Designing a minibinder against CheD

The binder covers a surface made mostly of loops, where exposed backbone runs between methionine, leucine and phenylalanine side chains, with a lysine on a nearby helix. This surface belongs to CheD, a probable chemoreceptor glutamine deamidase from Fictibacillus. The binder has 70 residues and meets it through its second and third helices and adjoining loops.

Target sequence: MDVKTVKIGLSELGFGAGSTVLRTTGLGSCVGLVLYDADKKLSGMAHIMLPHSSLARSREINEAKYADTAIKRLVFGLEEMGSRRKALRAKIAGGAEMFQMVDQSYAMRIGPRNVEAIKSGLKEWEIPLIAEHTGGSKGRTIEFDTDTCELQIKIVHQGELVI

Starting binder: MSAREEAKELVRRARELLERVKKDGKVDKEDRREMANLYQEFMDLVADNPVDEEIERLYEEFMEIVEEFQ

Predicted structure:
């Protein structure tokens, strides 16, 4: 059985089923959010850049870009594929502070803000956060295996782990 | 300047900085500030604009440079 890898780009989201692997790269201050249903072997991943859609500067909102709208899109997408909301679980990675600057404003600390917004959104949706690998200062590449529900994380200059 | 052209310029500037610090053999505080500013500029660019396939490719290249810089 061939494994299918679906690449999730910056400010994108996508879904997988069965033996599909969802992959995203370049997680600096961005957060990779995975929602999954282990029993039905369904998953969704978003490459989230900003904490709230209120930060949008245009009338047309890319819902995948913001934590609040991306969670909604993942939940509704998984439900459309046959999952039930109570079956959904979450794993996240990313949200680094890529550079430590003494005079960096809170507004420029997007990594921590993204993590906090995602955790708050997951709580509002009553979706358990099963595992996370967030913060730090290093970039990450992640791959979620829909069949095993394992999230593989490659950390720049520090190796790999599975959560 | 278009979002694509701005992204290309940010990659060019980040690569020049990376090449300079590799010749110097170390990264000082001003180098880190410069790369941090470039990182923030790229993040602002992709926050404020649609991200097409070219900008995504440039983002991946930019992040490789940033990760090597670190």
């Amino acid at each position: 059985m061939d494994v299918k890898t679906v690449k999730i780009g910056l400010s994108e989201l996508g879904f997988g089923a069965g033996s599909t692997v969802l992959r995203t790269t370049g997680l600096g201050s961005c957060v990779g959010l995975v929602l999954y249903d282990a029993d039905k072997k369904l998953s969704g991943m978003a490459h989230i850049m900003l904490p709230h859609s209120s930060l949008a500067r245009s009338r047309e909102i890319n819902e995948a870009k913001y934590a609040d709208t991306a969670i909604k899109r993942l939940v509704f997408g998984l439900e459309e594929m046959g999952s039930r909301r109570k079956a959904l679980r979450a794993k996240i990675a990313g949200g680094a502070e890529m550079f430590q600057m003494v005079d960096q404003s809170y507004a420029m600390r997007i990594g921590p803000r993204n993590v906090e917004a995602i955790k708050s959104g997951l709580k509002e949706w009553e979706i358990p956060l099963i595992a996370e690998h967030t913060g730090g200062s290093k970039g990450r590449t992640i791959e979620f295996d829909t069949d095993t529900c394992e999230l593989q994380i490659k950390i720049v200059h520090q190796g790999e782990l599975v959560i | 300047m278009s979002a694509r052209e701005e992204a290309k310029e940010l990659v060019r500037r980040a690569r020049e900085l990376l090449e300079r610090v590799k010749k110097d053999g170390k990264v000082d505080k001003e180098d880190r500030r410069e790369m941090a500013n470039l990182y923030q500029e790229f993040m602002d660019l992709v926050a404020d604009n649609p991200v097409d396939e070219e900008i995504e490719r440039l983002y991946e290249e930019f992040m490789e440079i940033v990760e090597e810089f670190q």

Every structure and outcome here is a model's prediction, untested by experiment. Each step makes several replacements in the parent sequence, the best binder so far, and is compared with it.

What is the net effect of Asp31Asn, Asp48Ala and Gln70Asn? A loss in binding is predicted, so the parent stays. On the binder's second helix, Ala48 gives up a salt bridge to target Arg57, while position 31 makes no lasting contact either way. At the binder's tip, Asn70 keeps a hydrogen bond to the target's Met98 backbone and trades another, to Ser137, for contact with Phe99. Either loss could contribute.

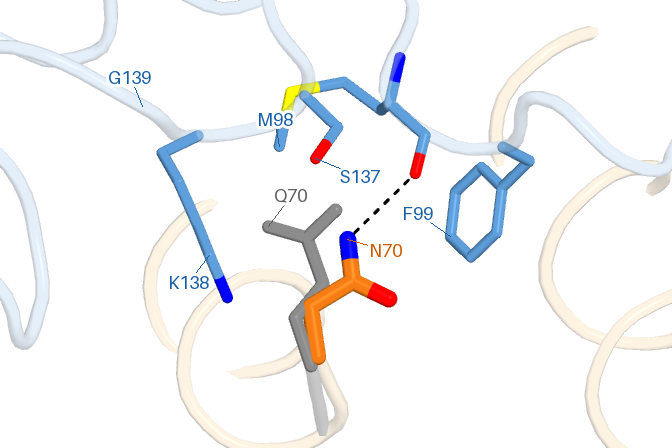
Gln70Asn near target Met98, Phe99 and Ser137, with the old side chain gray, the new one orange and target residues blue. Only one of the repeated predictions is pictured each time, with dashes for its possible hydrogen bonds; the text counts only contacts that most of the models share.

How is binding expected to fare with Gln40Asp, Tyr59Ala and Gln70Met? It is likely much impaired, and the model cannot place this variant reliably. In the parent, which is kept, Gln40 rests on target Met108, Tyr59 covers target Leu10 and bonds to the Gly26 backbone, and Gln70 bonds to target backbone too. Removing both a ring and a polar amide plausibly costs too much.

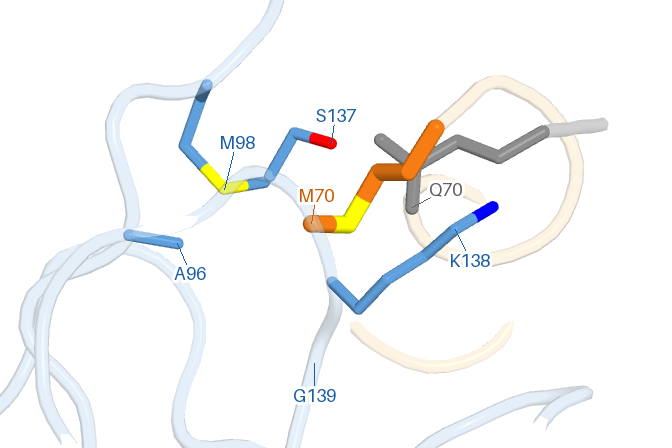
Gln70Met beside target Met98 and Ser137.

What consequence do Arg32Gln, Arg33Phe and Glu60Leu have? Predicted binding is about unchanged, and the parent remains. Binder position 32 only grazes the target before and after, and Phe33 lies against target Met101 as arginine did. On the third helix, Leu60 gains contact with target Thr25, while binder Val46 loses target Leu10.

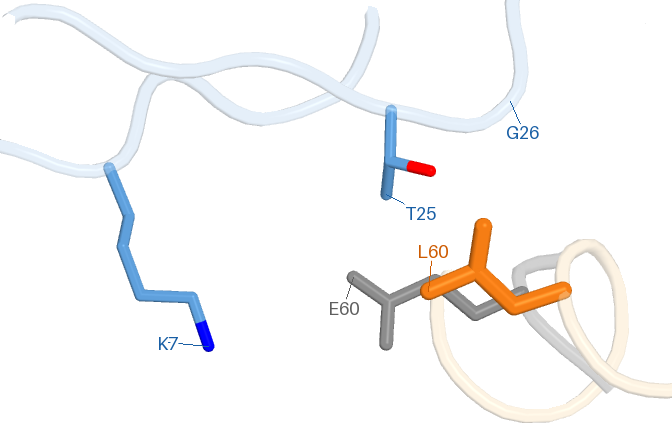
Glu60Leu near target Lys7 and Thr25.

Do Lys29Leu, Val46Leu and Asp48Asn bring a net change? Essentially none is predicted, so none is adopted. Binder Leu29 reaches target Met101, and Leu46 keeps valine's contacts with target Leu10, Met49 and Lys65. Asn48 still touches target Arg57 without the salt bridge, which suggests that this charge pair is dispensable.

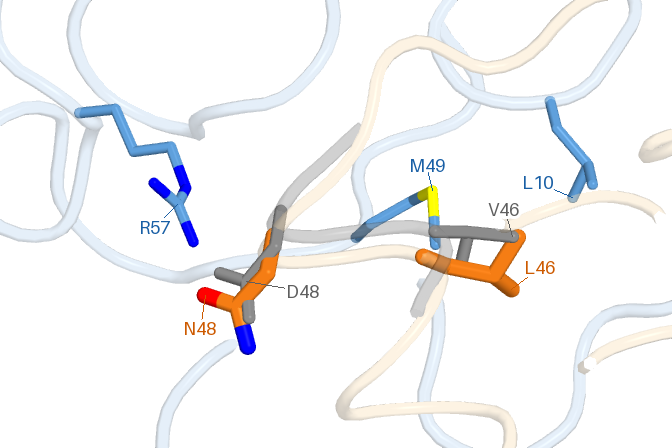
Val46Leu and Asp48Asn with target Leu10, Met49 and Arg57.

What outcome is expected from Asp48Val, Glu56Trp and Glu67Gln? Binding is likely impaired, and the parent stands. Trp56, on the third helix, spreads over target Gly9, Leu10 and His47 but loses glutamate's hydrogen bond to the Leu10 backbone. Val48 forfeits the salt bridge to target Arg57, and Gln67 preserves the old contacts. Added bulk may be a poor substitute for pairing with exposed backbone.

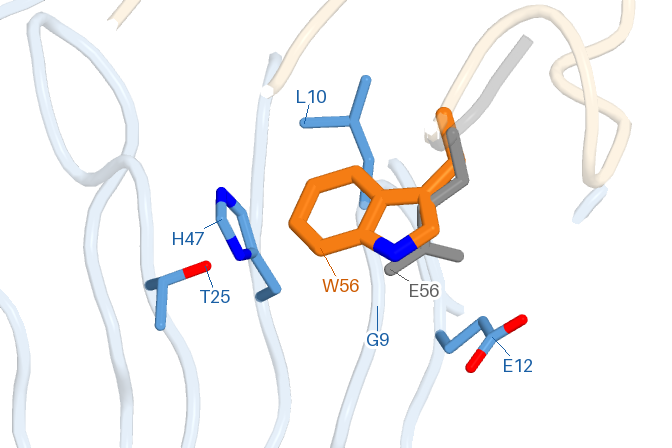
Glu56Trp against target Gly9, Leu10 and His47.

What do Arg33Tyr, Met35Phe and Gln70Leu do to binding? It becomes much weaker in the model, and all are dropped. The new rings on the second helix keep their respective target partners, Met101 and Phe99. Leu70 touches target Met98 and Phe99, but the bonds to the Met98 and Ser137 backbone vanish, as does the link from binder Glu67 to target His157. The binder's tip may need a polar side chain.

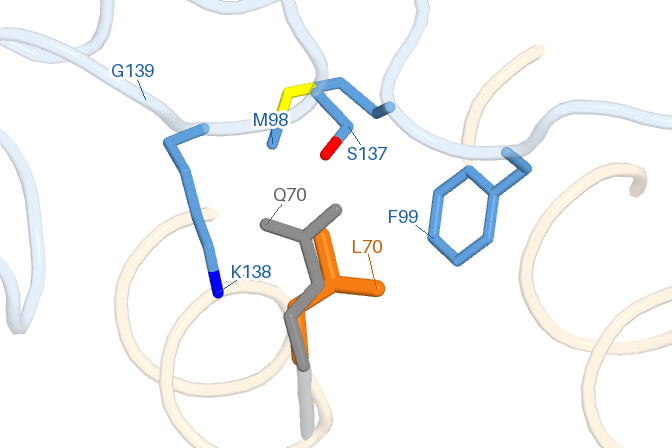
Gln70Leu near target Met98, Phe99 and Ser137.

What is the net result of Tyr39Asn, Asn49Gln and Glu67Phe? A large loss is predicted, leaving the parent in place. Asn39, on the second helix, loses tyrosine's hydrogen bonds to target Ser29 and its contact with Met98, probably because it is too short. Gln49, in the loop, loses the backbone bond to target Lys65. The binder shifts, and Phe67 exchanges target Val156 and His157 for Gly28, Met98, Lys138 and Gly139.

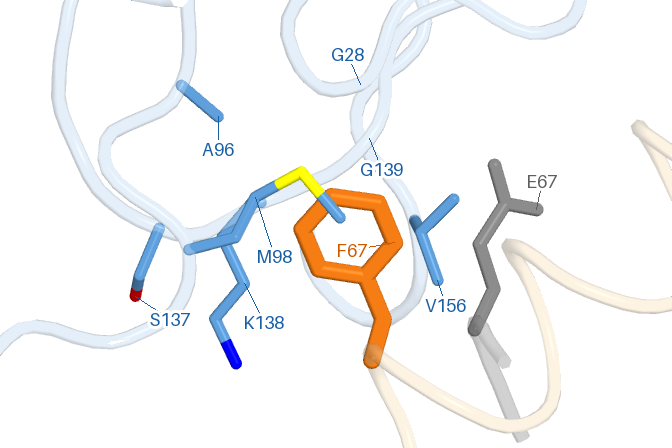
Glu67Phe among target Gly28, Met98, Lys138 and Gly139.

How should Glu56Asp, Glu67Phe and Gln70Asn compare with the parent? Binding is likely improved, and this variant becomes the parent sequence. Phe67 now lies among target Gly26, Met98, Gly139 and Val156, keeping the backbone bond to His157. Glycines leave room for a flat ring, which may explain the fit. Asp56 retains the bond to the target's Leu10 backbone and adds a salt bridge to Lys7, while Asn70 bonds to target Met98 and touches Phe99. Both Phe67 and Asn70 appear in earlier losing variants, so their companions evidently matter.

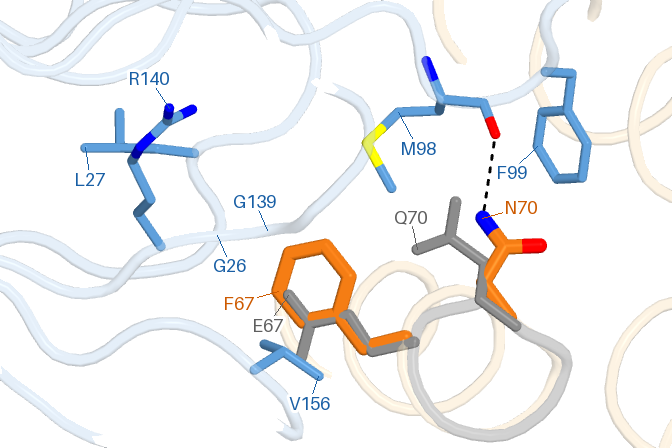
Glu67Phe and Gln70Asn with target Gly26, Met98, Phe99, Gly139 and Val156.

What follows from Arg32Tyr, Asn49Ser and Glu60Gln? Predicted binding becomes stronger, and all three carry forward. Where arginine only brushed the target, Tyr32 rests against its Phe99 and bonds to the Gln100 backbone. Gln60 trades a salt bridge with target Lys7 for hydrogen bonds to the side chain and backbone of Thr25, a natural job for an amide that both donates and accepts. Ser49 keeps the backbone link to target Lys65. No replacement can be credited alone.

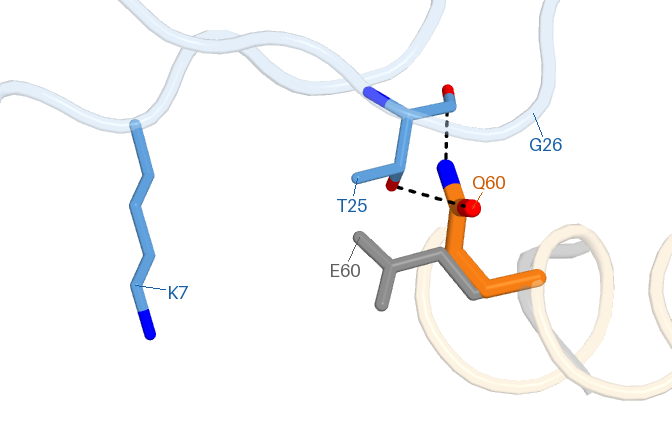
Glu60Gln beside target Lys7 and Thr25.

Where do Lys29Arg, Val46Leu and Ile65Val leave binding on balance? The model predicts a large loss, and the parent is retained. Leu46 keeps the same partners, Arg29 merely skims target Val102, and binder position 65 has no stable contact either way. Binder Arg33 and Asn70 slip off target Met101 and Phe99, respectively, but the contacts do not explain so large a drop.

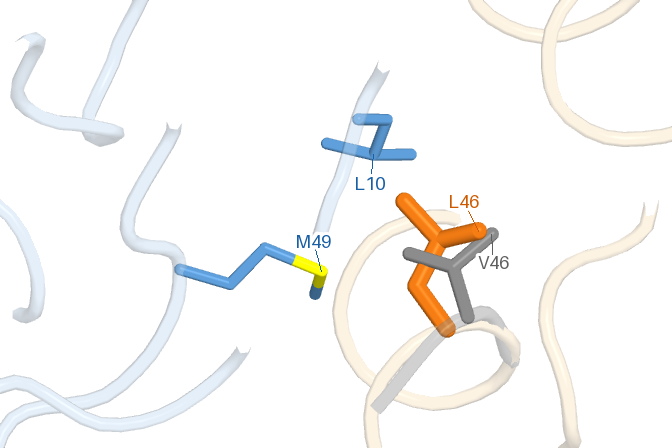
Val46Leu next to target Leu10 and Met49.

What is the expected outcome of Tyr32Glu, Val46Ser and Tyr59Glu? Binding is likely much impaired, so the parent stays. Glu32 bonds to the target backbone from Gln100 to Val102, and Ser46 and Glu59 form new polar links to target Lys65. However, both of the latter leave target Leu10, the binder shifts, and its Tyr39 loses part of its hold. New polar bonds apparently cannot replace the nonpolar cover over Leu10.

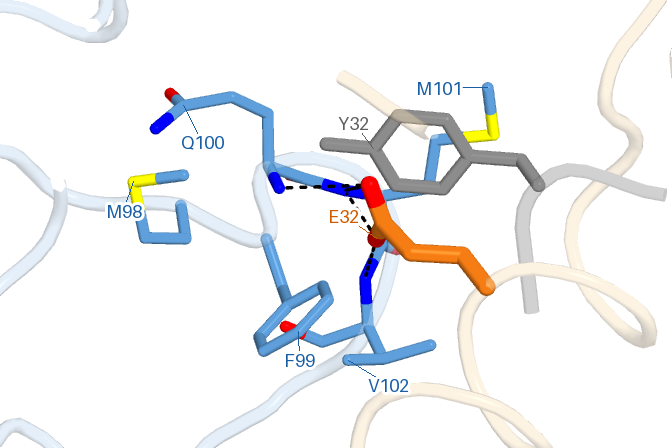
Tyr32Glu along target Phe99, Gln100, Met101 and Val102.

How do Ala36His, Tyr39Arg and Val66Ala affect binding? The prediction is much weaker binding, with no trustworthy placement, and the variant is discarded. All three original binder residues touch target Phe99. Histidine may crowd it, alanine may leave a gap, and arginine brings a charge to where tyrosine's ring and hydroxyl match target Met98 and Ser29.

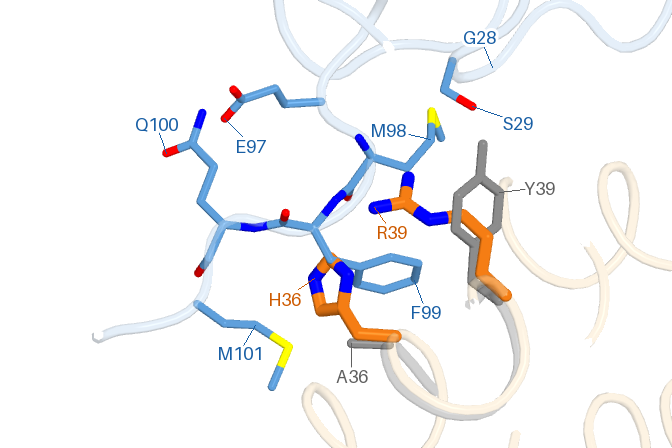
Tyr39Arg and Ala36His overlaid on the parent's pose, near target Ser29, Met98, Phe99 and Met101.

What net effect do Tyr32Val, Tyr39Trp and Asn70Glu have? A large loss is computed, and the parent holds. Trp39 still meets target Met98 and Phe99 but, lacking a hydroxyl, no longer bonds to Ser29. Val32 leaves target Phe99 and Gln100 for Met101 and Val102, and Glu70 moves its backbone partner from target Met98 to Phe99. Binder Phe67 also loses target Gly26 and His157. An aromatic ring alone may be insufficient at position 39.

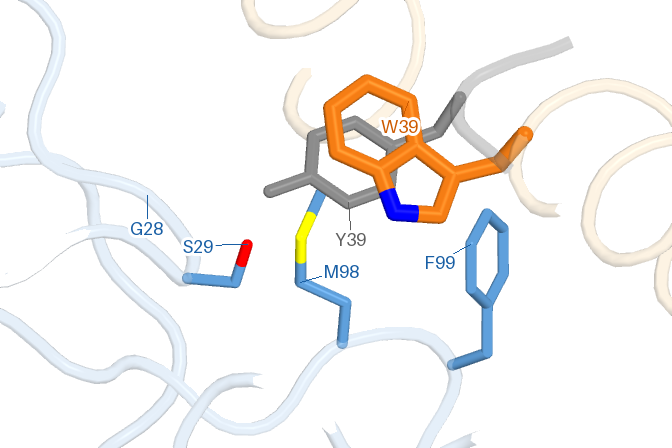
Tyr39Trp near target Ser29, Met98 and Phe99.

What can be expected of Val46Leu, Val51Ala and Phe69Leu? Binding is likely far poorer, the variant's position is uncertain, and it is set aside. In the parent, Val46 and the loop residue Val51 touch target Leu10, while Phe69 touches target Phe99. Leu46 is tolerated in one earlier variant, so shrinking the other two side chains is a plausible, unproven cause.

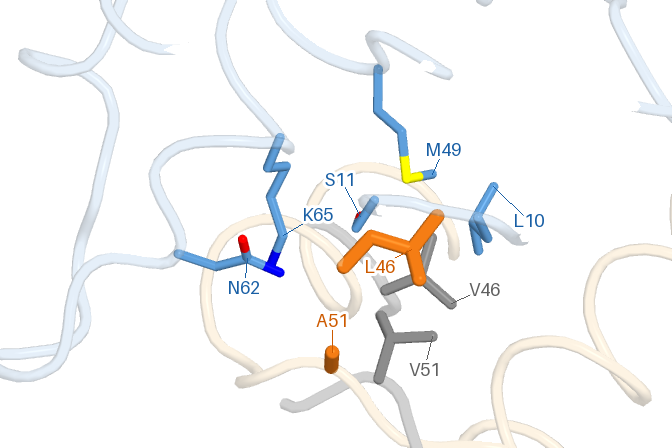
Val46Leu and Val51Ala by target Leu10, Met49 and Lys65.

What consequence do Tyr59Phe, Gln60Glu and Asn70Phe have? Modelled binding becomes much weaker, and the parent is kept. Phe59 still touches target Leu10 but has no hydroxyl for the Gly26 backbone. Glu60 leaves target Thr25 for Lys7, and Phe70 touches target Phe99 without bonding to Met98. Each gives up a bond to target backbone, as does binder Tyr32, which may together account for the decline.

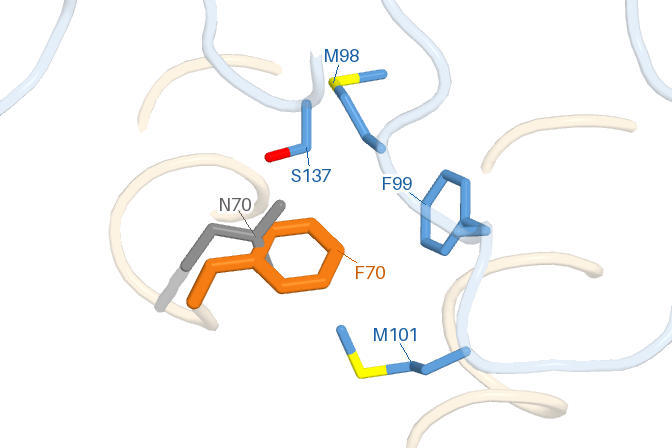
Asn70Phe beside target Met98 and Phe99.

What is the overall effect of Tyr59Trp, Gln60Glu and Phe67Tyr? A large loss is predicted, so the parent is unchanged. Trp59 keeps target Leu10 and the bond to Gly26. Glu60 pairs with target Lys7 and bonds to the Thr25 side chain but not its backbone, and Tyr67 loses target Gly26. Binder Tyr32, Arg33 and Phe69 lose contacts around target Phe99 to Met101, hinting that larger rings disturb the fit some distance away.

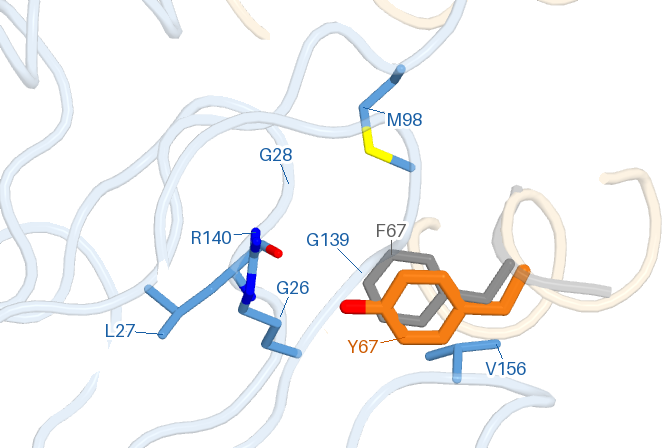
Phe67Tyr with target Gly26, Met98, Gly139 and Val156.

How are Tyr32Met, Ala36Phe and Phe67Tyr expected to perform? Binding is likely much impaired, and they are not adopted. Met32 loses the bond to the target's Gln100 backbone. Phe36 reaches target Val102, Gln104 and Met108 but leaves Met101, and Tyr67 loses target Gly26, Met98 and His157. Binder Phe69 and Asn70 also come off target Phe99, consistent with extra bulk upsetting a close fit.

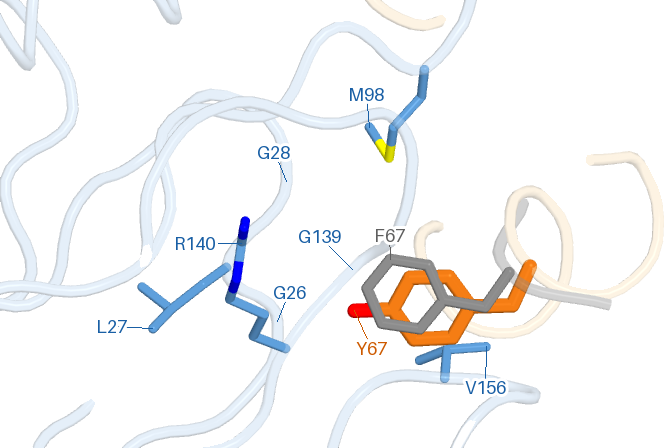
Phe67Tyr near target Gly26, Met98, Gly139 and Val156.

The best design carries Arg32Tyr, Asn49Ser, Glu56Asp, Glu60Gln, Glu67Phe and Gln70Asn. It is predicted to bind better than the start, with a confidently modelled interface.

Final binder: MSAREEAKELVRRARELLERVKKDGKVDKEDYREMANLYQEFMDLVADSPVDEEIDRLYQEFMEIVFEFN

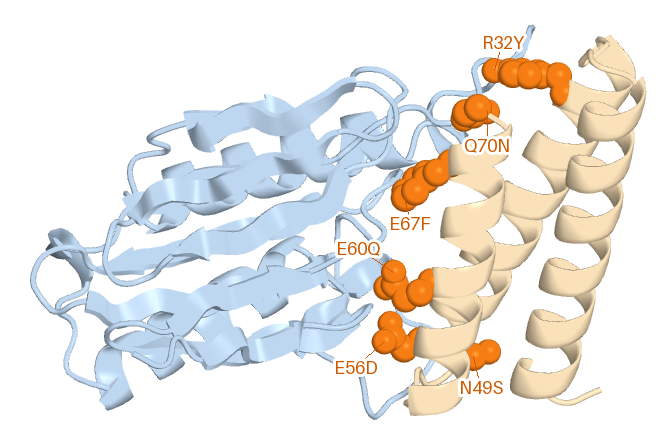
The whole final complex, with the target pale blue, the binder pale orange and side chains that differ from the start as orange spheres.

The predictions favor a binder that closely covers two nonpolar patches, though grouped replacements leave each position's share uncertain. Around target Met98, Phe99 and Met101, they favor tyrosines at binder positions 32 and 39, a small Ala36, and nonpolar Met35, Val66 and Phe69. Around target Leu10, they favor Val46, Val51 and Tyr59. Phenylalanine at binder position 67 suits the space between target Gly26 and Gly139.

The favored polar groups mostly meet exposed target backbone: the hydroxyls of binder Tyr39 and Tyr59 at Ser29 and Gly26, a short acid at position 56 at Leu10, and amides at positions 60 and 70 at Thr25 and Met98. Binder backbone at positions 46, 47 and 49 holds target Lys65. The predictions argue against replacing those tyrosines, enlarging position 36, adding a hydroxyl to Phe67, making position 70 nonpolar, or trading the cover over target Leu10 for polar contacts.